# Mutating a helical minibinder against a plant BTB domain-containing protein

The target is a BTB domain-containing protein from Pentapetalae, a group of flowering plants; this sequence may be just one domain of it.

Target: MAPTGKLSGFRREGSDWFCNGGLPSDITVSIEGVTFHLHKFPLVSKSGKFAKANDESKDTDKKTLKMVLEEFPGGPDTFLIAAKFCYGYRVELTARNVVSVHCAAEYLEMTDEFGEGNLLSKSESFFHRNTLRNWKDCILALQSSESVLPRAEKLQLVGKCLNALSMMVCTDPSLFGWPMMMYWEFSEPWWKHSLEWHQHWCQDSELRI

Starting binder: RRESRRSFRRLIRQLRRLVRRFKRVLREFGIGYPDSSGGGRYARAIRAIIRSLEELIERLERRI

The predicted pose of the binder on its target:
């Protein structure tokens, strides 16, 4: 049975998050004063950082693993996205969150070593295939990266956005991703042509740019 | 932190370079196309990008 996309398993009470309300948690994760009462198995299954922490805790015979994630990229809101992913819930990547989510996935070591299509590779794919395809999304991604510098810069997310924008301005207007300004219209010095192209360019679909 | 401030400054420099390039394209586009209605949507897109980049630069400058 596929999930409905709703977050029936995750609920918030004040500064605390819980998942799968009938099962007692065996790990707590604290980020900026927000505490997540979660379960080891989903987290360890997808995250190298949690897997290593779990292995180390076995030597201490502790009942509950407690972790504080300092300087976590994107804060508790971004960790919630990563945690939902670990539990198998669908997560929505957008131009506004992909940079923080990618940085968080890197921080948590959510690599394909812990499952094909893990969050690090999934966010990277979304970044390249969706975010870098249009200038508005590049700017949204750059805006969102300011809260995760220098990590976003070190992971080349900032540089890739800047390169995509630079390519758009330096080579070809069709790189803007405008269907009606597609390269059939731009392969020649179209802006030196007749008035008729303005009617072609002003179709209602242009409003979505 | 010093590392974050350096990263902000680098980004600001790169954004300013990009704004200059977009302004150059807009200037050269206007010179090369006398019918202003012929490039209106392209020119509006370039101006929107410039505006968005300048707003981002201002936000970053306030944080350093």
């Amino acid at each position: 049975m596929a999930p409905t996309g709703k977050l029936s398993g995750f609920r918030r009470e004040g500064s605390d998050w819980f998942c799968n309300g009938g099962l007692p948690s065996d790990i707590t994760v604290s980020i900026e004063g927000v505490t997540f009462h979660l379960h080891k198995f989903p987290l360890v299954s997808k995250s190298g950082k949690f897997a290593k922490a779990n292995d180390e805790s076995k030597d201490t015979d502790k009942k509950t693993l407690k972790m504080v994630l300092e300087e976590f990229p994107g804060g508790p809101d971004t960790f919630l996205i990563a945690a939902k992913f670990c539990y198998g819930y669908r997560v929505e990547l957008t131009a506004r969150n992909v940079v923080s989510v990618h940085c968080a996935a890197e921080y948590l070591e959510m690599t394909d070593e812990f499952g094909e299509g893990n969050l690090l590779s999934k966010s990277e794919s979304f970044f390249h295939r969706n975010t870098l395809r249009n200038w508005k999304d590049c700017i949204l991604a750059l805006q969102s990266s300011e809260s995760v510098l220098p990590r976003a810069e070190k992971l080349q997310l900032v540089g890739k956005c800047l390169n995509a924008l630079s390519m758009m301005v330096c080579t070809d207007p069709s790189l803007f991703g405008w269907p009606m300004m597609m390269y059939w219209e731009f392969s020649e010095p179209w802006w030196k042509h007749s008035l008729e192209w303005h009617q072609h360019w002003c179709q209602d679909s242009e409003l979505r740019i | 932190r010093r590392e974050s401030r350096r990263s902000f400054r680098r980004l600001i420099r790169q954004l300013r370079r990009l704004v200059r390039r977009f302004k150059r394209v807009l200037r050269e586009f206007g010179i090369g196309y006398p019918d202003s209605s012929g490039g209106g949507r392209y020119a509006r897109a370039i101006r929107a990008i410039i505006r968005s980049l300048e707003e981002l630069i201002e936000r970053l400058e306030r944080r350093i």

The site is largely helical, combining hydrophobic target residues such as Trp135, Ile139, Leu142 and Leu162 with acidic Glu146 and Glu153. The 64-residue binder lays two helices against it. All structures and binding effects here come from computational prediction, not from experiment. Each round mutates the running best, initially the starting binder.

## Along the second helix

Round 1 tries R41M/A48I/S52T. In the binder's second helix, Arg41 grazes target Trp178, Ala48 rests on Trp135 and Ser52 on Ile139. The set is predicted to diminish binding and is dropped. The binder shifts, with Met41 skimming Trp178 and Pro179, Thr52 staying on Ile139 and Ile48 only brushing Trp135. Branched side chains may be too bulky at 48 and 52.

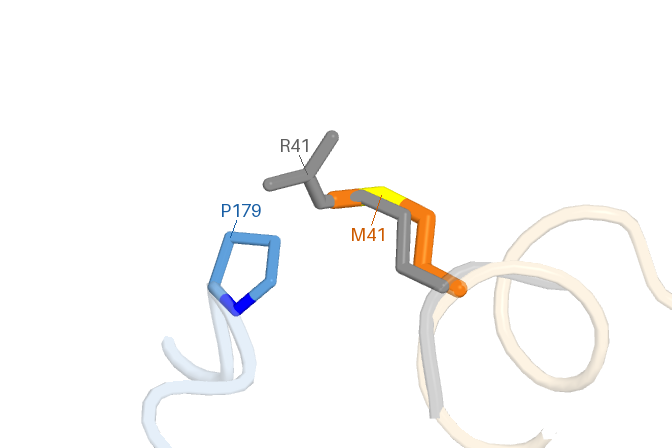
R41M near target Pro179, with the old side chain gray, the new one orange and target residues blue. Each close-up shows one of several predicted models, with close polar atoms joined by dashes; the text goes by what most predictions agree on, which may be fewer bonds.

Round 2 makes G38L/L53M, where binder Gly38 has no lasting contact and Leu53 lies against target Ile139. Predicted binding is essentially unchanged, so the running best stays. Leu38 grazes target Trp178 and Trp190 while Met53 loosens on Ile139, perhaps trading one small contribution for another.

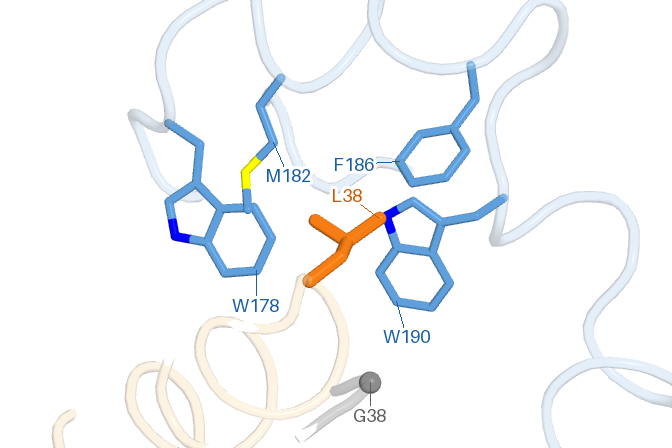
G38L with target Trp178, Met182, Phe186 and Trp190.

In round 3, R41P/R63K replaces binder Arg41, at the fringe of target Trp178, and Arg63, salt-bridged to Glu146. The pair leaves predicted binding level and is not kept. Pro41 settles on Trp178, and Lys63 preserves the salt bridge, as expected when one positive side chain replaces another.

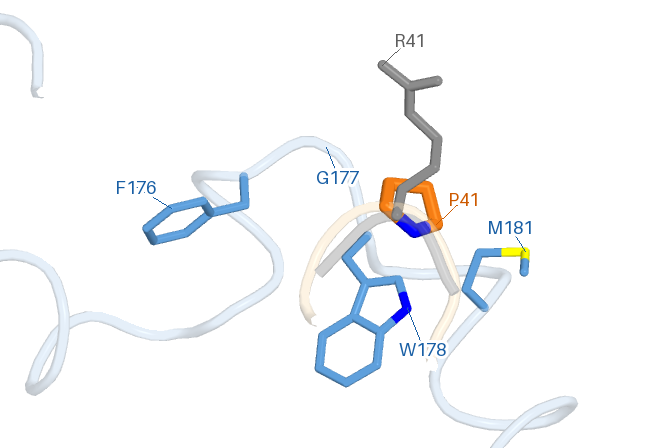
R41P with target Phe176, Gly177, Trp178 and Met181.

## Hydrophobic surfaces facing both helices

Round 4 tests S4R/A45I/R51D. Binder Ser4, in the first helix, brushes target Leu149 and Pro150; Ala45 touches Phe176, and Arg51 has no steady partner. Together they are predicted to boost binding and become the running best. Ile45 reaches target Trp135 as well as Phe176, Arg4 skims Glu146 through Pro150, and Asp51 stays free. Fuller hydrophobic packing at 45 is a plausible cause, though it is never tested alone.

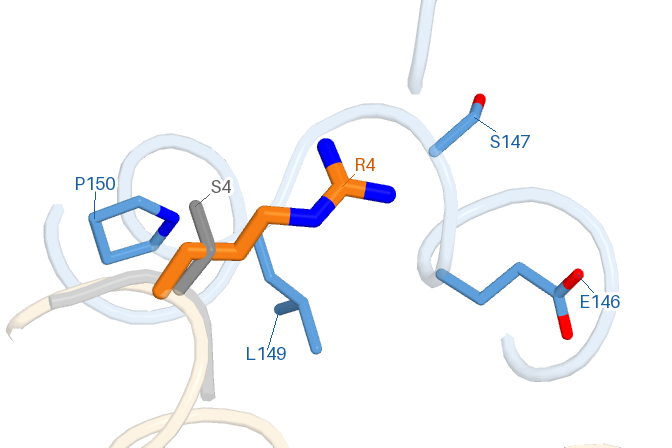
S4R with target Glu146, Ser147, Leu149 and Pro150.

Round 5 introduces L15Y/Y42W. Binder Leu15 only just reaches target Leu142 and Leu162, and Tyr42 sits on Phe176. This pair is predicted to boost binding and is carried forward. Tyr15 now presses on both leucines, Trp42 spans Phe176 and Trp178, and a shift lets binder Arg4 hydrogen-bond to the backbone of target Ser147. The larger rings probably fill hydrophobic space better.

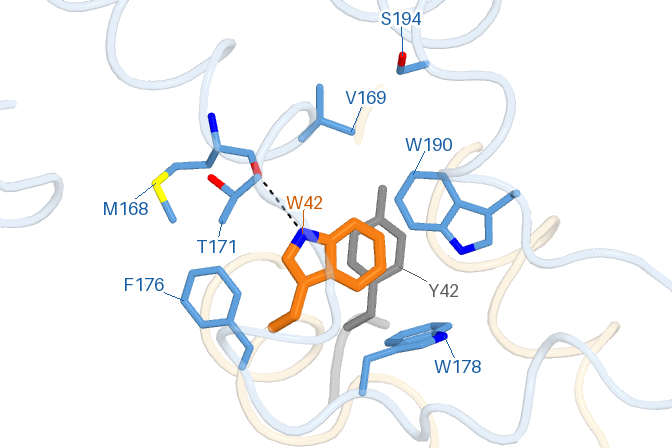
Y42W with target Val169, Phe176, Trp178 and Trp190.

Round 6 applies R21S/R24E/I46N. Binder Arg21 leans on target Leu207 and Arg24 on Trp201, while Ile46 now lacks a partner. With no real change in predicted binding, the running best stands. Glu24 lets go of the target, but Ser21 meets Trp201 and Asn46 meets Val169, so losses and gains may cancel.

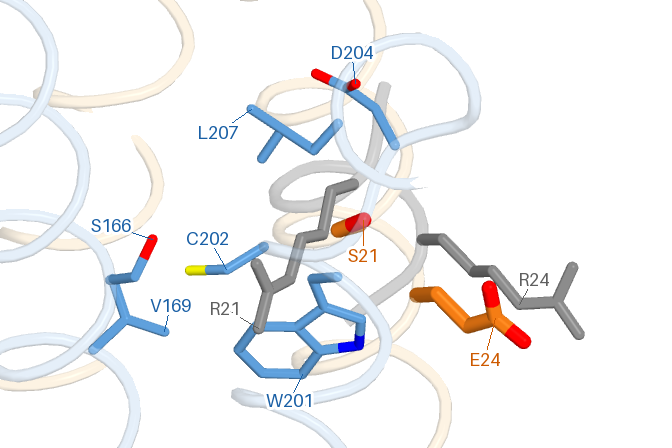
R21S/R24E with target Ser166, Trp201 and Leu207.

Round 7 combines F22V/F29L/R63D. Binder Phe22 covers target Ser166 and Val169, Phe29 nestles against Trp178, Trp197 and Trp201, and Arg63 pairs with Glu146. The combination is predicted to diminish binding sharply and is discarded. No reliable bound arrangement emerges. Repulsion between Asp63 and target Glu146 is one candidate cause, but two aromatic rings disappear at the same time.

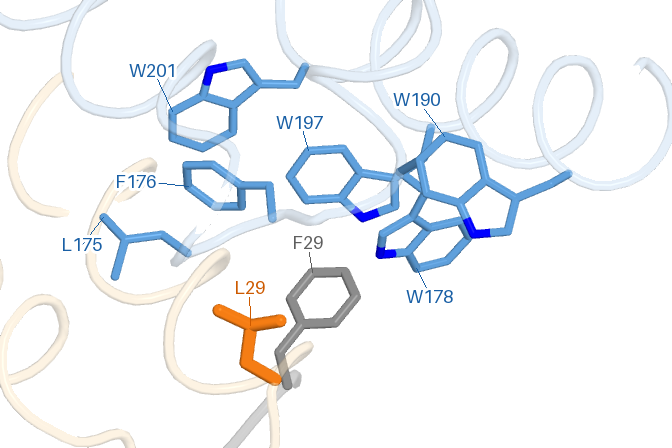
F29L with target Trp178, Trp197 and Trp201.

## Around the target's Glu146 and Glu153

Round 8 brings L11K/R17E/L56F. Binder Leu11 grazes target Leu149 and Val158, Arg17 has no regular contact, and Leu56 fits against Ile139, Leu142 and Gln143. A steep fall in binding is predicted, and the mutations are dropped. The binder cannot be placed with confidence. Lys11 may push a charge into hydrophobic surroundings, and Phe56 may overfill its space.

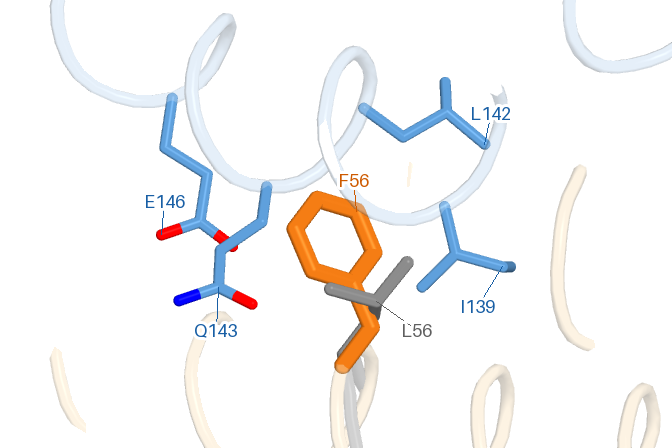
L56F with target Ile139, Leu142, Gln143 and Glu146.

In round 9, S7A/R21V/W42V alters binder Ser7, which touches target Leu149 and Pro150 and hydrogen-bonds to Glu153; Arg21, on Leu207; and Trp42, on Phe176 and Trp178. These changes are predicted to diminish binding greatly, and none is kept. Val21 stays on Leu207, but Ala7 cannot form the hydrogen bond, and Val42 exchanges its partners for Trp190. Losing the hydroxyl or the large ring could each be costly.

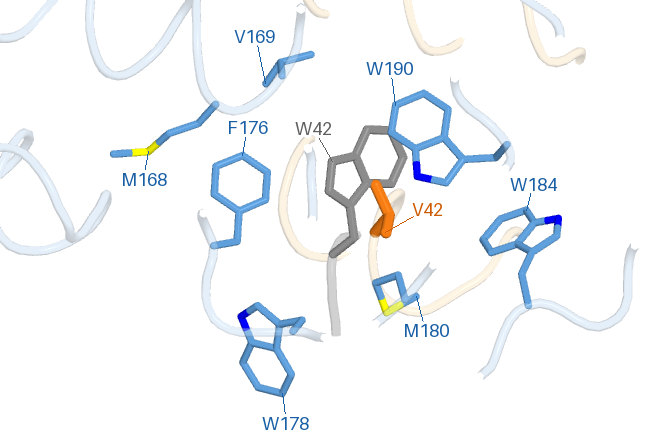
W42V with target Phe176, Trp178 and Trp190.

Round 10 pairs G39S/L56R. Binder Gly39 skims target Trp178 and Pro179, and Leu56 lies on Ile139, Leu142 and Gln143. Predicted binding is heavily diminished, so the running best remains. Ser39 holds no contact. Arg56 leaves Ile139 and Leu142 for a salt bridge with Glu146, while binder Arg59 and Arg63 lose theirs. The new charge appears to sacrifice hydrophobic packing merely to displace existing pairings.

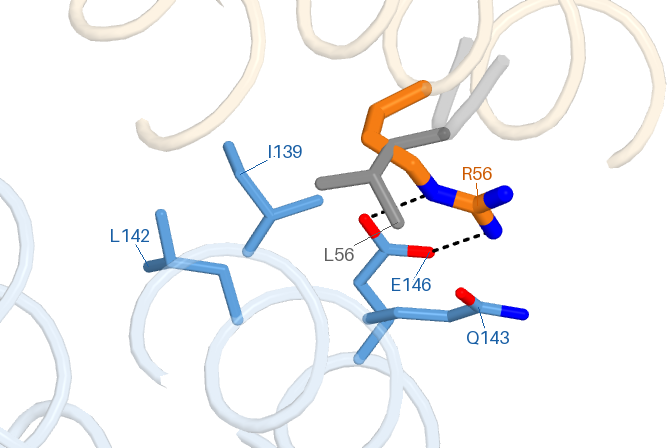
L56R with target Ile139, Leu142, Gln143 and Glu146.

Round 11 tests R4N/R59E. Binder Arg4 hydrogen-bonds to the backbone of target Ser147; Arg59 lies along Gln143 and forms a salt bridge with Glu146. The pair is predicted to diminish binding severely and is set aside. There is no dependable model of the complex, but Glu59 would put like charges together, and Asn4 may be too short to reach Ser147.

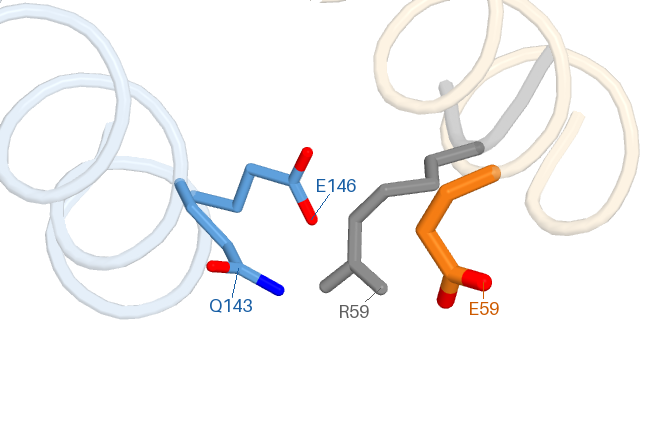
R59E with target Gln143 and Glu146.

Round 12 makes R10H/R21W, replacing binder Arg10, salt-bridged to target Glu153, and Arg21, on Leu207. Binding is predicted to diminish markedly, and the variant is dropped. His10, shorter and mostly uncharged, only brushes Glu153. Trp21 moves onto target Trp197 and Trp201, and binder Arg4 loses its hydrogen bond as the binder shifts. The missing salt bridge and the added bulk may both contribute.

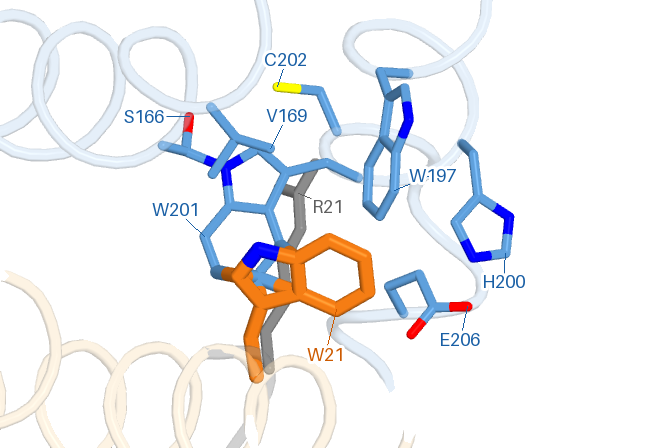
R21W with target Trp197, His200 and Trp201.

## The first helix and the loop

Round 13 tries Q14E/Y33I. Binder Gln14 touches target Leu162, and Tyr33, in the loop, touches Trp178. Predicted binding holds steady, and neither mutation is adopted. Glu14 keeps Leu162 while Ile33 has no steady contact, suggesting that the loop's ring adds little.

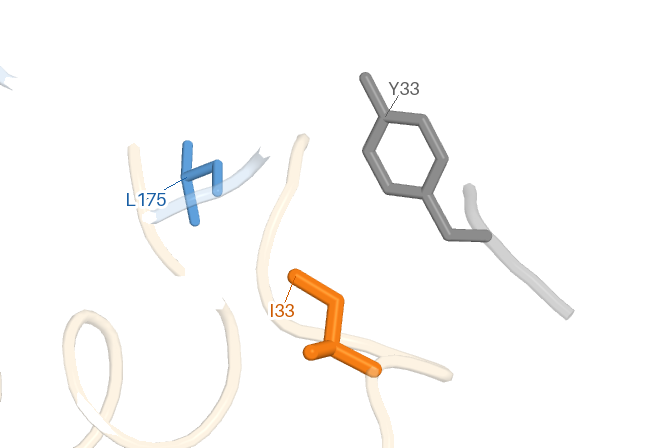
Y33I with target Leu175.

In round 14, L11I/F22S changes binder Leu11, loosely against target Leu149 and Val158, and Phe22, on Ser166 and Val169. The pair is predicted to boost binding and becomes the running best. Ile11 sits snugly on Leu149, Glu153 and Val158, while Ser22 merely grazes Val169. Binder Arg17 gains target Glu206 and Leu207, and Arg21 gains Cys202. Isoleucine's shape may fit better, or removing the ring may let the helix settle.

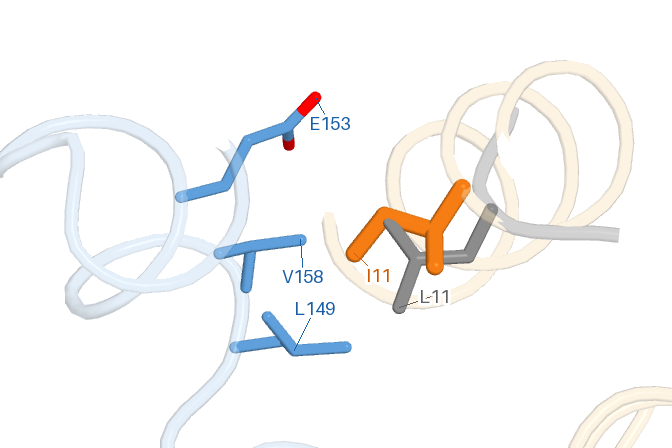
L11I with target Leu149, Glu153 and Val158.

## Across Trp135, Ile139 and the site's edges

Round 15 applies A48S/E55A/R59K. Binder Ala48 rests on target Trp135, Glu55 has no steady partner, and Arg59 touches Gln143 and pairs with Glu146. The trio is predicted to diminish binding and is not retained. Ser48 stays on Trp135 and Ala55 stays free. Lys59 keeps the salt bridge but misses Gln143, and binder Leu56 slips off target Ile139. Arginine may contribute shape here as well as charge.

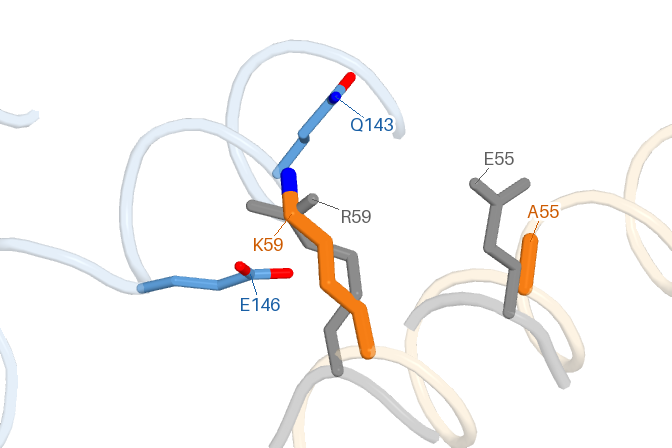
R59K/E55A with target Gln143 and Glu146.

Round 16 combines E3V/R20Y/S52A. Binder Glu3 brushes target Pro150 and Lys154, Arg20 makes no lasting contact, and Ser52 sits on Ile139. Diminished binding is predicted, leaving the running best in place. Ala52 keeps Ile139, and neither Val3 nor Tyr20 engages the target. A shift breaks binder Ser7's hydrogen bond to target Glu153 and parts Ile11 from Val158, which may explain the loss, though its trigger is unclear.

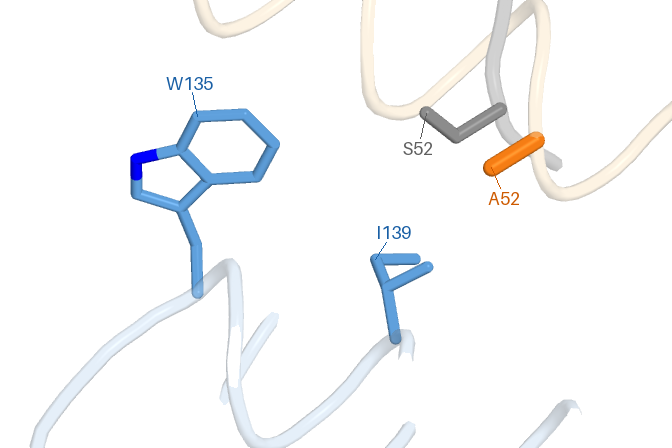
S52A with target Trp135 and Ile139.

Round 17 tests S7F/L53V. Binder Ser7 touches target Pro150 and hydrogen-bonds to Glu153, and Leu53 lies on Ile139. The pair is predicted to diminish binding drastically and is discarded. The binder's position becomes uncertain. Like alanine, phenylalanine lacks the hydroxyl at 7, and it may also crowd the site; Val53 may fall short of Ile139.

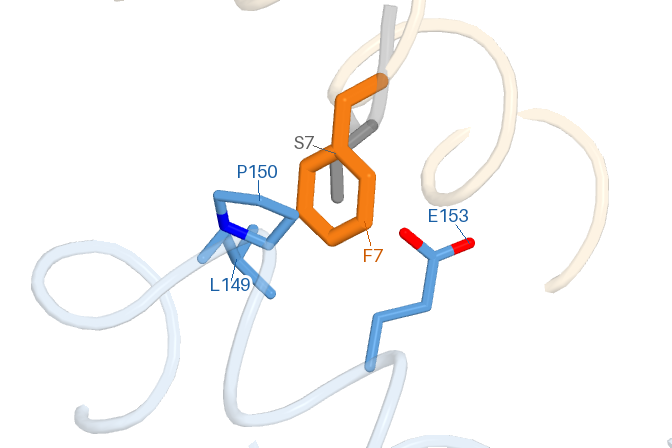
S7F with target Leu149, Pro150 and Glu153.

Round 18 makes F29N/R63L. Binder Phe29 lies against target Trp197 and Trp201, and Arg63 forms a salt bridge with Glu146. Predicted binding is about the same, so the running best stays. Asn29 loses both tryptophans and Leu63 only skims Glu146. Both original contacts seem dispensable, which makes the negative charge at 63 a likelier culprit in round 7.

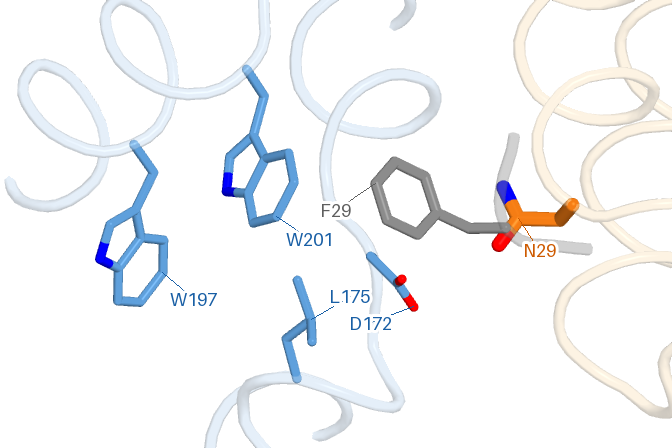
F29N with target Asp172, Leu175, Trp197 and Trp201.

## What this target wants

The best design overall comes from round 14 and carries S4R/L11I/L15Y/F22S/Y42W/A45I/R51D. It is predicted to bind far better than the start, with a confidently modelled interface.

Final binder: RRERRRSFRRIIRQYRRLVRRSKRVLREFGIGYPDSSGGGRWARIIRAIIDSLEELIERLERRI

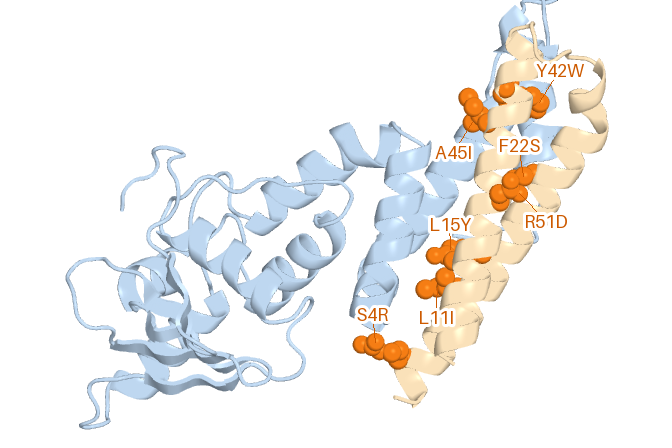
The final complex, with the target pale blue, the binder pale orange and side chains that differ from the start as orange spheres.

Because mutations always came in groups, preferences at single positions are inferences. The predictions favor well-fitted hydrophobic side chains on both binder helices: Ile11 against target Leu149 and Val158, Tyr15 against Leu142 and Leu162, Ile45 against Trp135, and Leu56 against Ile139 and Leu142. They also favor a large ring at binder position 42, although Trp42 ends up on target Asp172, and small Ala48 and Ser52 facing Trp135 and Ile139.

The target's acids appear to want matching partners: binder Ser7's hydroxyl and Arg10's positive charge at Glu153, and Arg59 at Glu146. Binder Arg21 hydrogen-bonds to target Ser166 and the backbone near Cys202; serine is tolerated there, whereas valine and tryptophan occur only in much poorer designs. Binder positions 22, 29 and 33 do not seem to need aromatic rings.

The predictions argue against acidic binder residues at 59 or 63, charges at 11 or 56, extra bulk at 7, 48 or 56, and removing the side chains that bond to target Glu153.